Target, a bacterial DUF2703 domain-containing protein: MRLEIVWQRLTVGGGTCERCGDTGRSVREAAAELDRQLAPRGIAVRLEEKAVAPFAVAESNRVFLNGRALEDILGAEVLMNGCPSCGELLGAATDCRALRLEGRVYEALPAEFIVRAGLAEAERILAGR

Starting binder, an antibody Fv: VH: EVQLVESGGGLVQPGGSLRLSCAASGFTLSSDVMSWVRQAPGKGLEWVSVIDSIGSTPYADSVKGRFTISRHNSKNTLYLQMNSLRAEDTAVYYCARGDVWFEVWGQGTTVTVSS VL: DIVMTQSPSFLSASVGDRVTITCRASQGIGKLLAWYQQKPGKAPKLLIYAASKLQSGVPSRFSGSGSGTEFTLTISSLQPEDFATYYCQQMEVSRPPTFGQGTKLEIK

The site centers on a target strand carrying Lys50, Ala51 and Val52, which runs into a loop bearing Ala53, Pro54 and Phe55. The heavy chain's first and second CDR loops lie along this stretch, while its third meets the target loop from Thr11 to Gly14. The light chain touches Pro54 and, on a helix, Leu90.

Residues are numbered sequentially along each chain, with no antibody numbering scheme. Each trial makes its swaps in the best design so far, called the reference. All structures and binding effects here are computed rather than measured, and could be mistaken.

## Trial 1: Heavy-chain 53

What does heavy-chain p.Ser53Gly do to affinity for the target?

Prediction: It raises it sharply, and this design becomes the reference.

Ser53, in CDR-H2, rests against target Lys50 and hydrogen-bonds to Ala51 through both side chain and backbone. Glycine keeps only the backbone bond, but neighboring heavy-chain Asp52 now packs against target Ala53 and bonds to its backbone. Removing the side chain probably lets the loop settle more snugly.

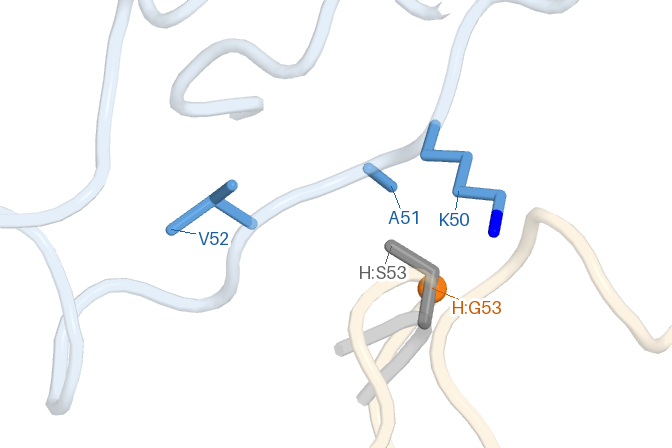
Heavy-chain p.Ser53Gly beside target Lys50, Ala51 and Val52, with the old side chain gray, the new one orange and target residues blue. Throughout, dashed lines are the polar contacts of just the one model drawn; the text goes by what most predictions agree on, which may be fewer bonds.

## Trial 2: Heavy-chain 54

Is the binder worse than the reference after heavy-chain p.Ile54Phe?

Prediction: Yes, it binds worse.

Ile54 lies against target Gln8, Val52 and Glu59. Phenylalanine loses Val52, which heavy-chain Asp52 picks up, and heavy-chain Arg71 ends up near the like-charged target Lys50. The large ring may fit this partly polar spot poorly.

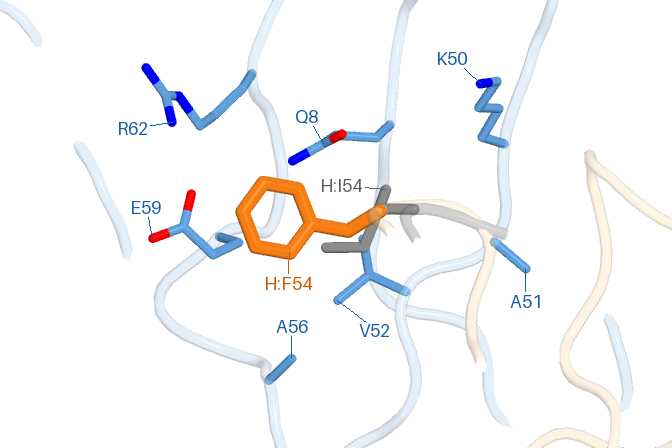
Heavy-chain p.Ile54Phe near target Gln8, Lys50, Val52 and Glu59.

## Trial 3: Heavy-chain 103 and light-chain 91

Does heavy-chain p.Glu103Asn / light-chain p.Met91Ile affect binding at all?

Prediction: Yes, it weakens it.

Glu103, in CDR-H3, only grazes target Gly13, and asparagine makes no lasting contact. In CDR-L3, Met91 covers target Pro54 and Phe55, whereas the shorter, branched isoleucine reaches just Pro54. Heavy-chain Ser31 also leaves target Lys50. Lost packing is a plausible cause, but the swaps cannot be judged separately.

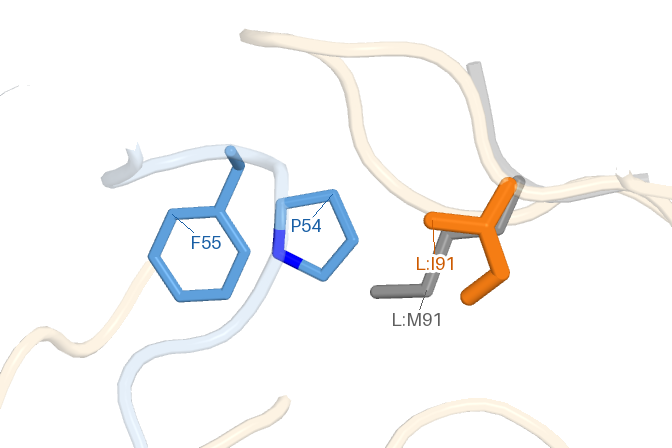
Light-chain p.Met91Ile beside target Pro54 and Phe55.

## Trial 4: Heavy-chain 54

How does heavy-chain p.Ile54Ser change affinity?

Prediction: It raises it, making this the new reference.

Serine gives up isoleucine's contacts with target Gln8 and Val52 and keeps Glu59. Meanwhile, heavy-chain Val33 gains packing on target Ala51, and heavy-chain Asp52 on Val52. A small polar residue seems to suit the surroundings of Glu59 and leave its neighbors room to close in.

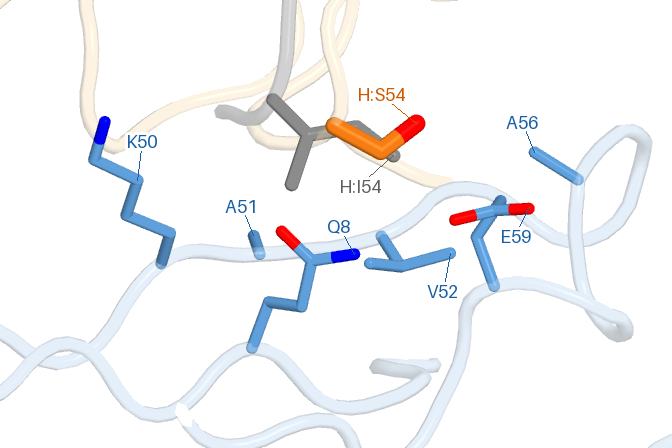
Heavy-chain p.Ile54Ser near target Gln8, Val52 and Glu59.

## Trial 5: Heavy-chain 31 and 33

Does heavy-chain p.Ser31Asn/p.Val33Asp leave the binder worse than the reference?

Prediction: Yes, it binds far worse.

Both positions are in CDR-H1. Asn31 keeps serine's packing on target Lys50 and backbone bond to Ala51, but drops its hydrogen bond to Glu48. Val33 covers target Ala51 and Ala53, while aspartate touches only Ala53. A charge against these nonpolar residues looks costly, though this trial cannot assign the blame.

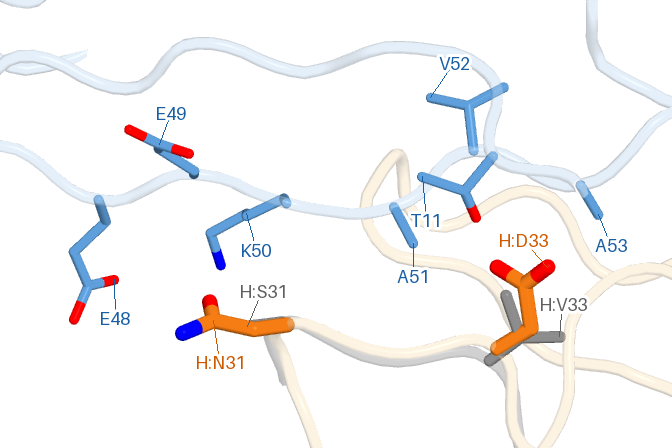
Heavy-chain p.Ser31Asn/p.Val33Asp along target Glu48, Lys50, Ala51 and Ala53.

## Trial 6: Heavy-chain 100

Does heavy-chain p.Val100Tyr do anything to binding?

Prediction: Yes, it weakens it greatly.

Val100, in CDR-H3, packs against target Val12 and Pro54. Tyrosine keeps both and also reaches Leu90, so the contacts alone do not explain the drop. The ring may crowd a space suited to valine, or its hydroxyl may sit poorly among nonpolar neighbors.

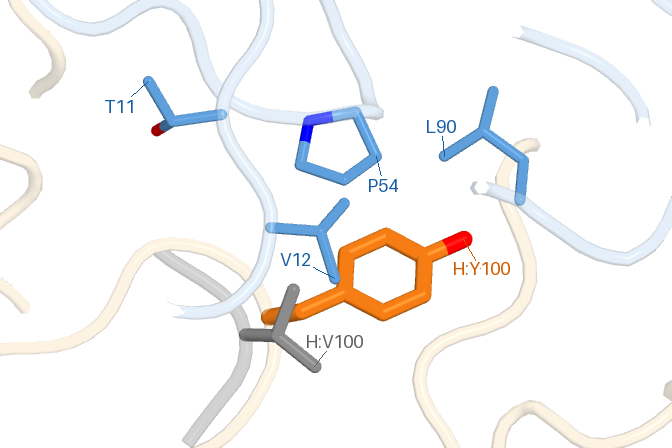
Heavy-chain p.Val100Tyr among target Val12, Pro54 and Leu90.

## Trial 7: Light-chain 32

What does light-chain p.Leu32Lys do to affinity?

Prediction: It lowers it.

Leu32, in CDR-L1, makes a hydrophobic contact with target Leu90. Lysine replaces it with a hydrogen bond to that residue's backbone, and light-chain Met91 slips off target Pro54. The new bond apparently does not repay the lost packing.

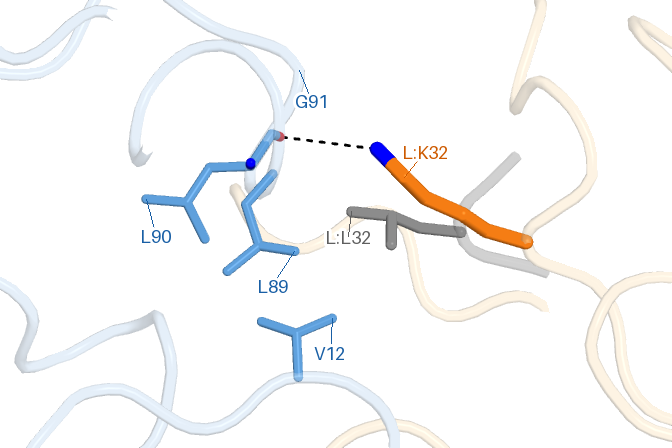
Light-chain p.Leu32Lys near target Leu89, Leu90 and Gly91.

## Trial 8: Heavy-chain 54 and 99

Is this a worse binder after heavy-chain p.Ser54Tyr/p.Asp99Ser?

Prediction: Yes, much worse.

In the reference, Ser54 touches target Glu59. Asp99, in CDR-H3, packs against target Thr11 and Val12 and hydrogen-bonds to Thr11 and the backbone of Gly13 and Gly14. The variant cannot be placed on the target with confidence, so its contacts are unknown. Added bulk at 54, the missing carboxylate at 99, or both could be responsible.

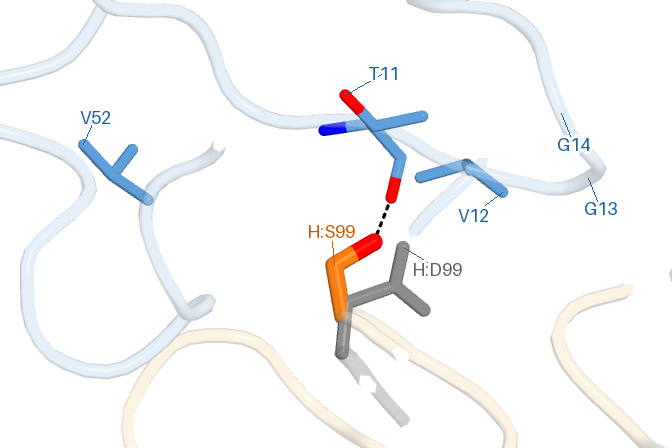
Heavy-chain p.Asp99Ser with target Thr11, Val12, Gly13 and Gly14.

## Trial 9: Heavy-chain 33

Does heavy-chain p.Val33Asp alone make any difference to binding?

Prediction: Yes, it weakens it severely.

Aspartate again keeps target Ala53 and loses Ala51. Heavy-chain Ser54 leaves target Glu59, although heavy-chain Asp99 gains a bond to the backbone of Val12. The alanines' methyl groups offer a carboxylate nothing in exchange for the water it sheds, which likely explains the loss. This swap could account for trial 5 by itself.

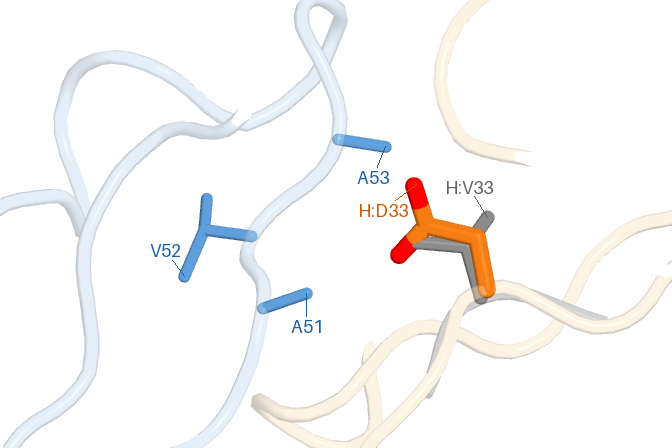
Heavy-chain p.Val33Asp facing target Ala51, Val52 and Ala53.

## Trial 10: Heavy-chain 31 and 58

What happens to affinity with heavy-chain p.Ser31Asn/p.Pro58Ala?

Prediction: It rises, and both swaps join the reference.

Asn31 keeps the backbone bond to target Ala51 and trades serine's hydrogen bond to Glu48 for one to Lys50. In CDR-H2, Ala58 packs on target Phe55 as proline did, while heavy-chain Asp52 loses touch with that ring. The lysine bond or a less constrained backbone might help, but neither swap is tested alone.

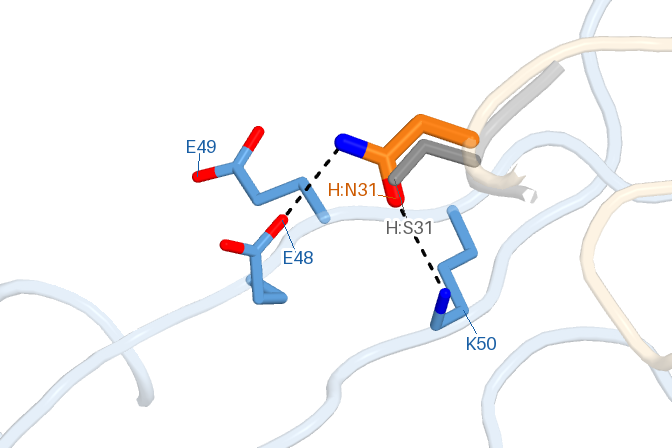
Heavy-chain p.Ser31Asn beside target Glu48, Glu49 and Lys50.

## Trial 11: Heavy-chain 53 and 54

Does the binder fall behind the reference with heavy-chain p.Gly53Ser/p.Ser54Pro?

Prediction: Yes, it binds far worse.

Ser53 keeps glycine's backbone bond to target Ala51 and adds packing on Lys50 and Ala51. Ser54 only brushes the target in this reference, whereas proline presses against Gln8, Lys50 and Val52. Light-chain Val93 loses its backbone bond to target Phe55. Filling and stiffening this turn may shift the whole binder, and the serine reverses the predicted gain of trial 1.

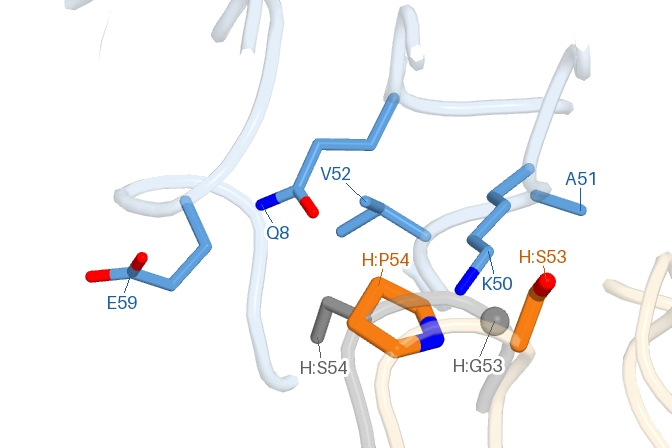
Heavy-chain p.Gly53Ser/p.Ser54Pro near target Gln8, Lys50, Ala51 and Val52.

## Trial 12: Heavy-chain 53

Does heavy-chain p.Gly53Ala affect binding?

Prediction: Yes, it weakens it.

The backbone bond to target Ala51 survives and the new methyl group touches Lys50 and Ala51, but light-chain Met91 loses target Pro54. With both alanine and serine trailing glycine, this position seems to need either minimal bulk or a backbone shape that glycine adopts most easily.

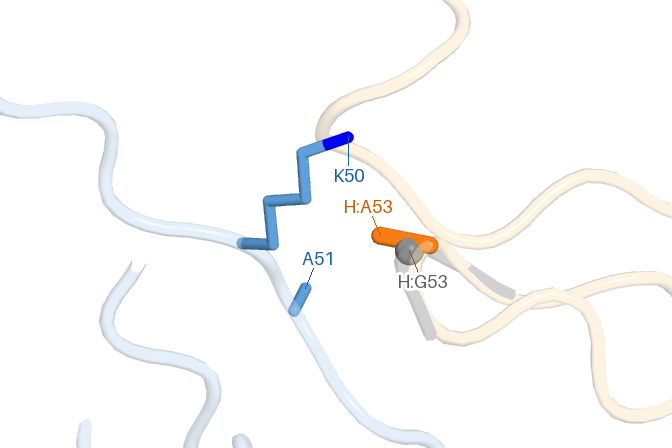
Heavy-chain p.Gly53Ala against target Lys50 and Ala51.

## Trial 13: Heavy-chain 54

What does heavy-chain p.Ser54Thr do to affinity?

Prediction: It lowers it.

Threonine's extra methyl turns a glancing touch into packing on target Gln8. Light-chain Val93 gains target Pro54 but loses its backbone bond to Phe55, and heavy-chain Val33 loses target Ala51. As with isoleucine and phenylalanine, a side chain larger than serine appears to disturb the fit elsewhere.

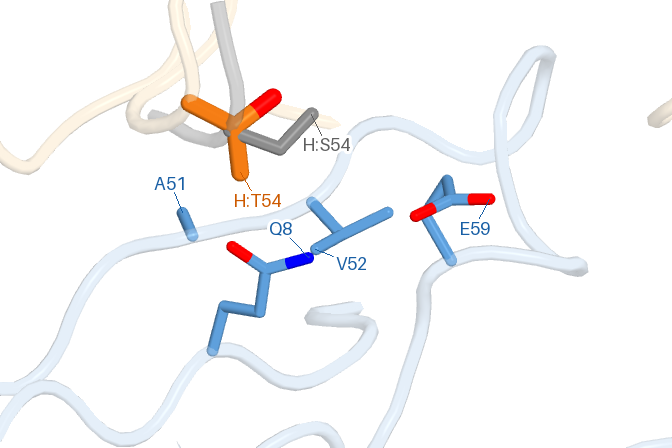
Heavy-chain p.Ser54Thr near target Gln8, Ala51, Val52 and Glu59.

## Trial 14: Heavy-chain 50 and light-chain 92

Is the binder any worse after heavy-chain p.Val50Leu / light-chain p.Glu92Leu?

Prediction: No, it binds about the same, and the reference stays.

Leu50, in CDR-H2, packs on target Phe55 just as valine does. In CDR-L3, Glu92 skims target Pro54 and its replacement skims Leu90. Heavy-chain Ser30 gains a backbone hydrogen bond to target Lys50. One swap is conservative and the other peripheral, which fits the result, though opposing effects could cancel.

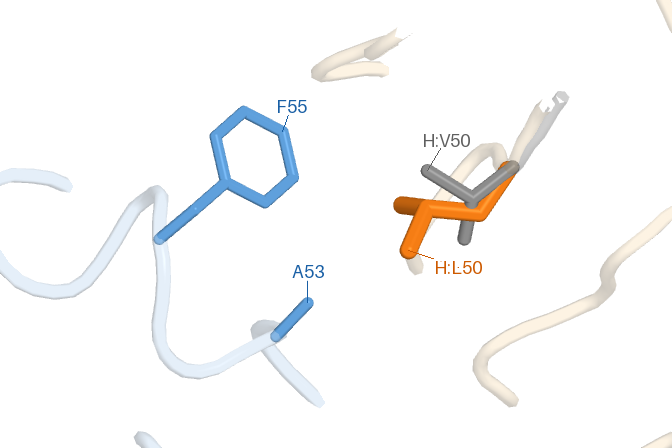
Heavy-chain p.Val50Leu beside target Ala53 and Phe55.

## Trial 15: Light-chain 93

Does light-chain p.Val93Phe do anything to binding?

Prediction: Not really. It is neutral and is not carried forward.

Val93, in CDR-L3, packs on target Leu90 and shares a backbone bond with Phe55. Phenylalanine loses that bond but spreads across Val12, Pro54 and Leu90, while heavy-chain Val100 and light-chain Met91 both lose Pro54. The ring seems mostly to take over packing that its neighbors already supply.

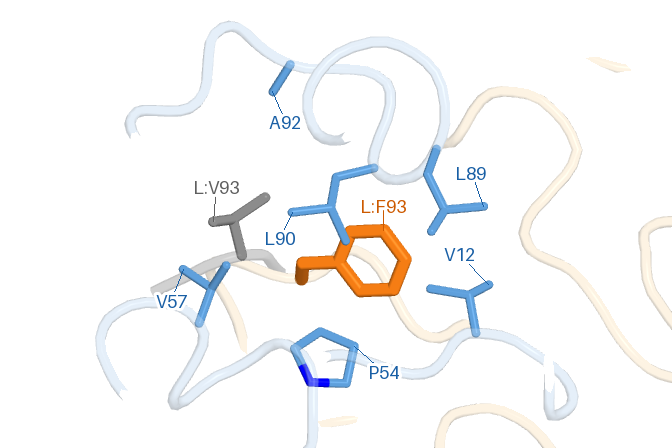
Light-chain p.Val93Phe among target Val12, Pro54 and Leu90.

## Trial 16: Heavy-chain 99 and light-chain 95

How does heavy-chain p.Asp99Gln / light-chain p.Arg95Tyr change affinity?

Prediction: It lowers it steeply.

Gln99 still bonds to target Thr11 and reaches Ala51 and the backbone of Val52, but gives up aspartate's hold on Val12, Gly13 and Gly14. In CDR-L3, Arg95 has no stable target contact, whereas tyrosine packs on Phe55. Light-chain Val93 loses its backbone bond to Phe55. A short carboxylate suits the backbone NH groups of a glycine-rich loop, so losing it is a likely cause, though the tyrosine may contribute.

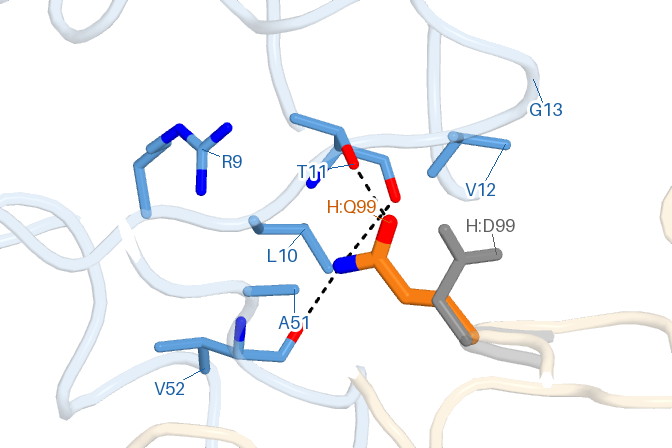
Heavy-chain p.Asp99Gln near target Thr11, Val12, Gly13, Ala51 and Val52.

## What this target wants

The best design is the reference from trial 10, carrying heavy-chain p.Ser31Asn/p.Ser53Gly/p.Ile54Ser/p.Pro58Ala and an unchanged light chain. It is predicted to bind far better than the starting antibody, with a confidently modelled interface.

Final sequence: VH: EVQLVESGGGLVQPGGSLRLSCAASGFTLSNDVMSWVRQAPGKGLEWVSVIDGSGSTAYADSVKGRFTISRHNSKNTLYLQMNSLRAEDTAVYYCARGDVWFEVWGQGTTVTVSS VL: DIVMTQSPSFLSASVGDRVTITCRASQGIGKLLAWYQQKPGKAPKLLIYAASKLQSGVPSRFSGSGSGTEFTLTISSLQPEDFATYYCQQMEVSRPPTFGQGTKLEIK

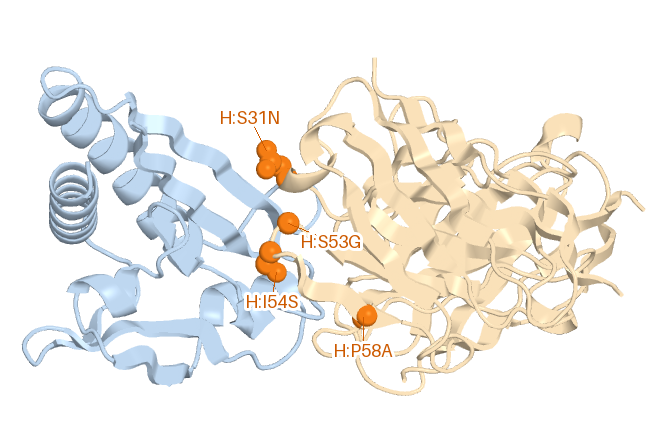
The final complex, with the target pale blue, the binder pale orange and side chains that differ from the start as orange spheres.

The predictions favor a close backbone fit around target Ala51, which bonds to the backbones of heavy-chain residues 31 and 53. That fit appears best with glycine at heavy-chain 53 and serine at 54, with heavy-chain Asp52 bonding to target Ala53. Heavy-chain Asn31 and Ala58 are favored as a pair.

On the nonpolar surface, the predictions favor modest hydrophobic side chains: heavy-chain Val33 over target Ala51 and Ala53, heavy-chain Val100 against Val12 and Pro54, and light-chain Leu32 on Leu90. Heavy-chain Val50, Ser56 and Ala58 meet target Phe55, while light-chain Met91 and Val93 meet Pro54 and Leu90, respectively. For the target's Thr11 to Gly14 loop, they favor keeping heavy-chain Asp99, although it is only ever replaced alongside another swap.

They argue against charge at heavy-chain 33 or light-chain 32, and against added bulk at heavy-chain 53, 54 or 100. On this target, a side chain that touches more often brings no predicted gain, so a swap is best judged by what happens to its neighbors' contacts as well as its own.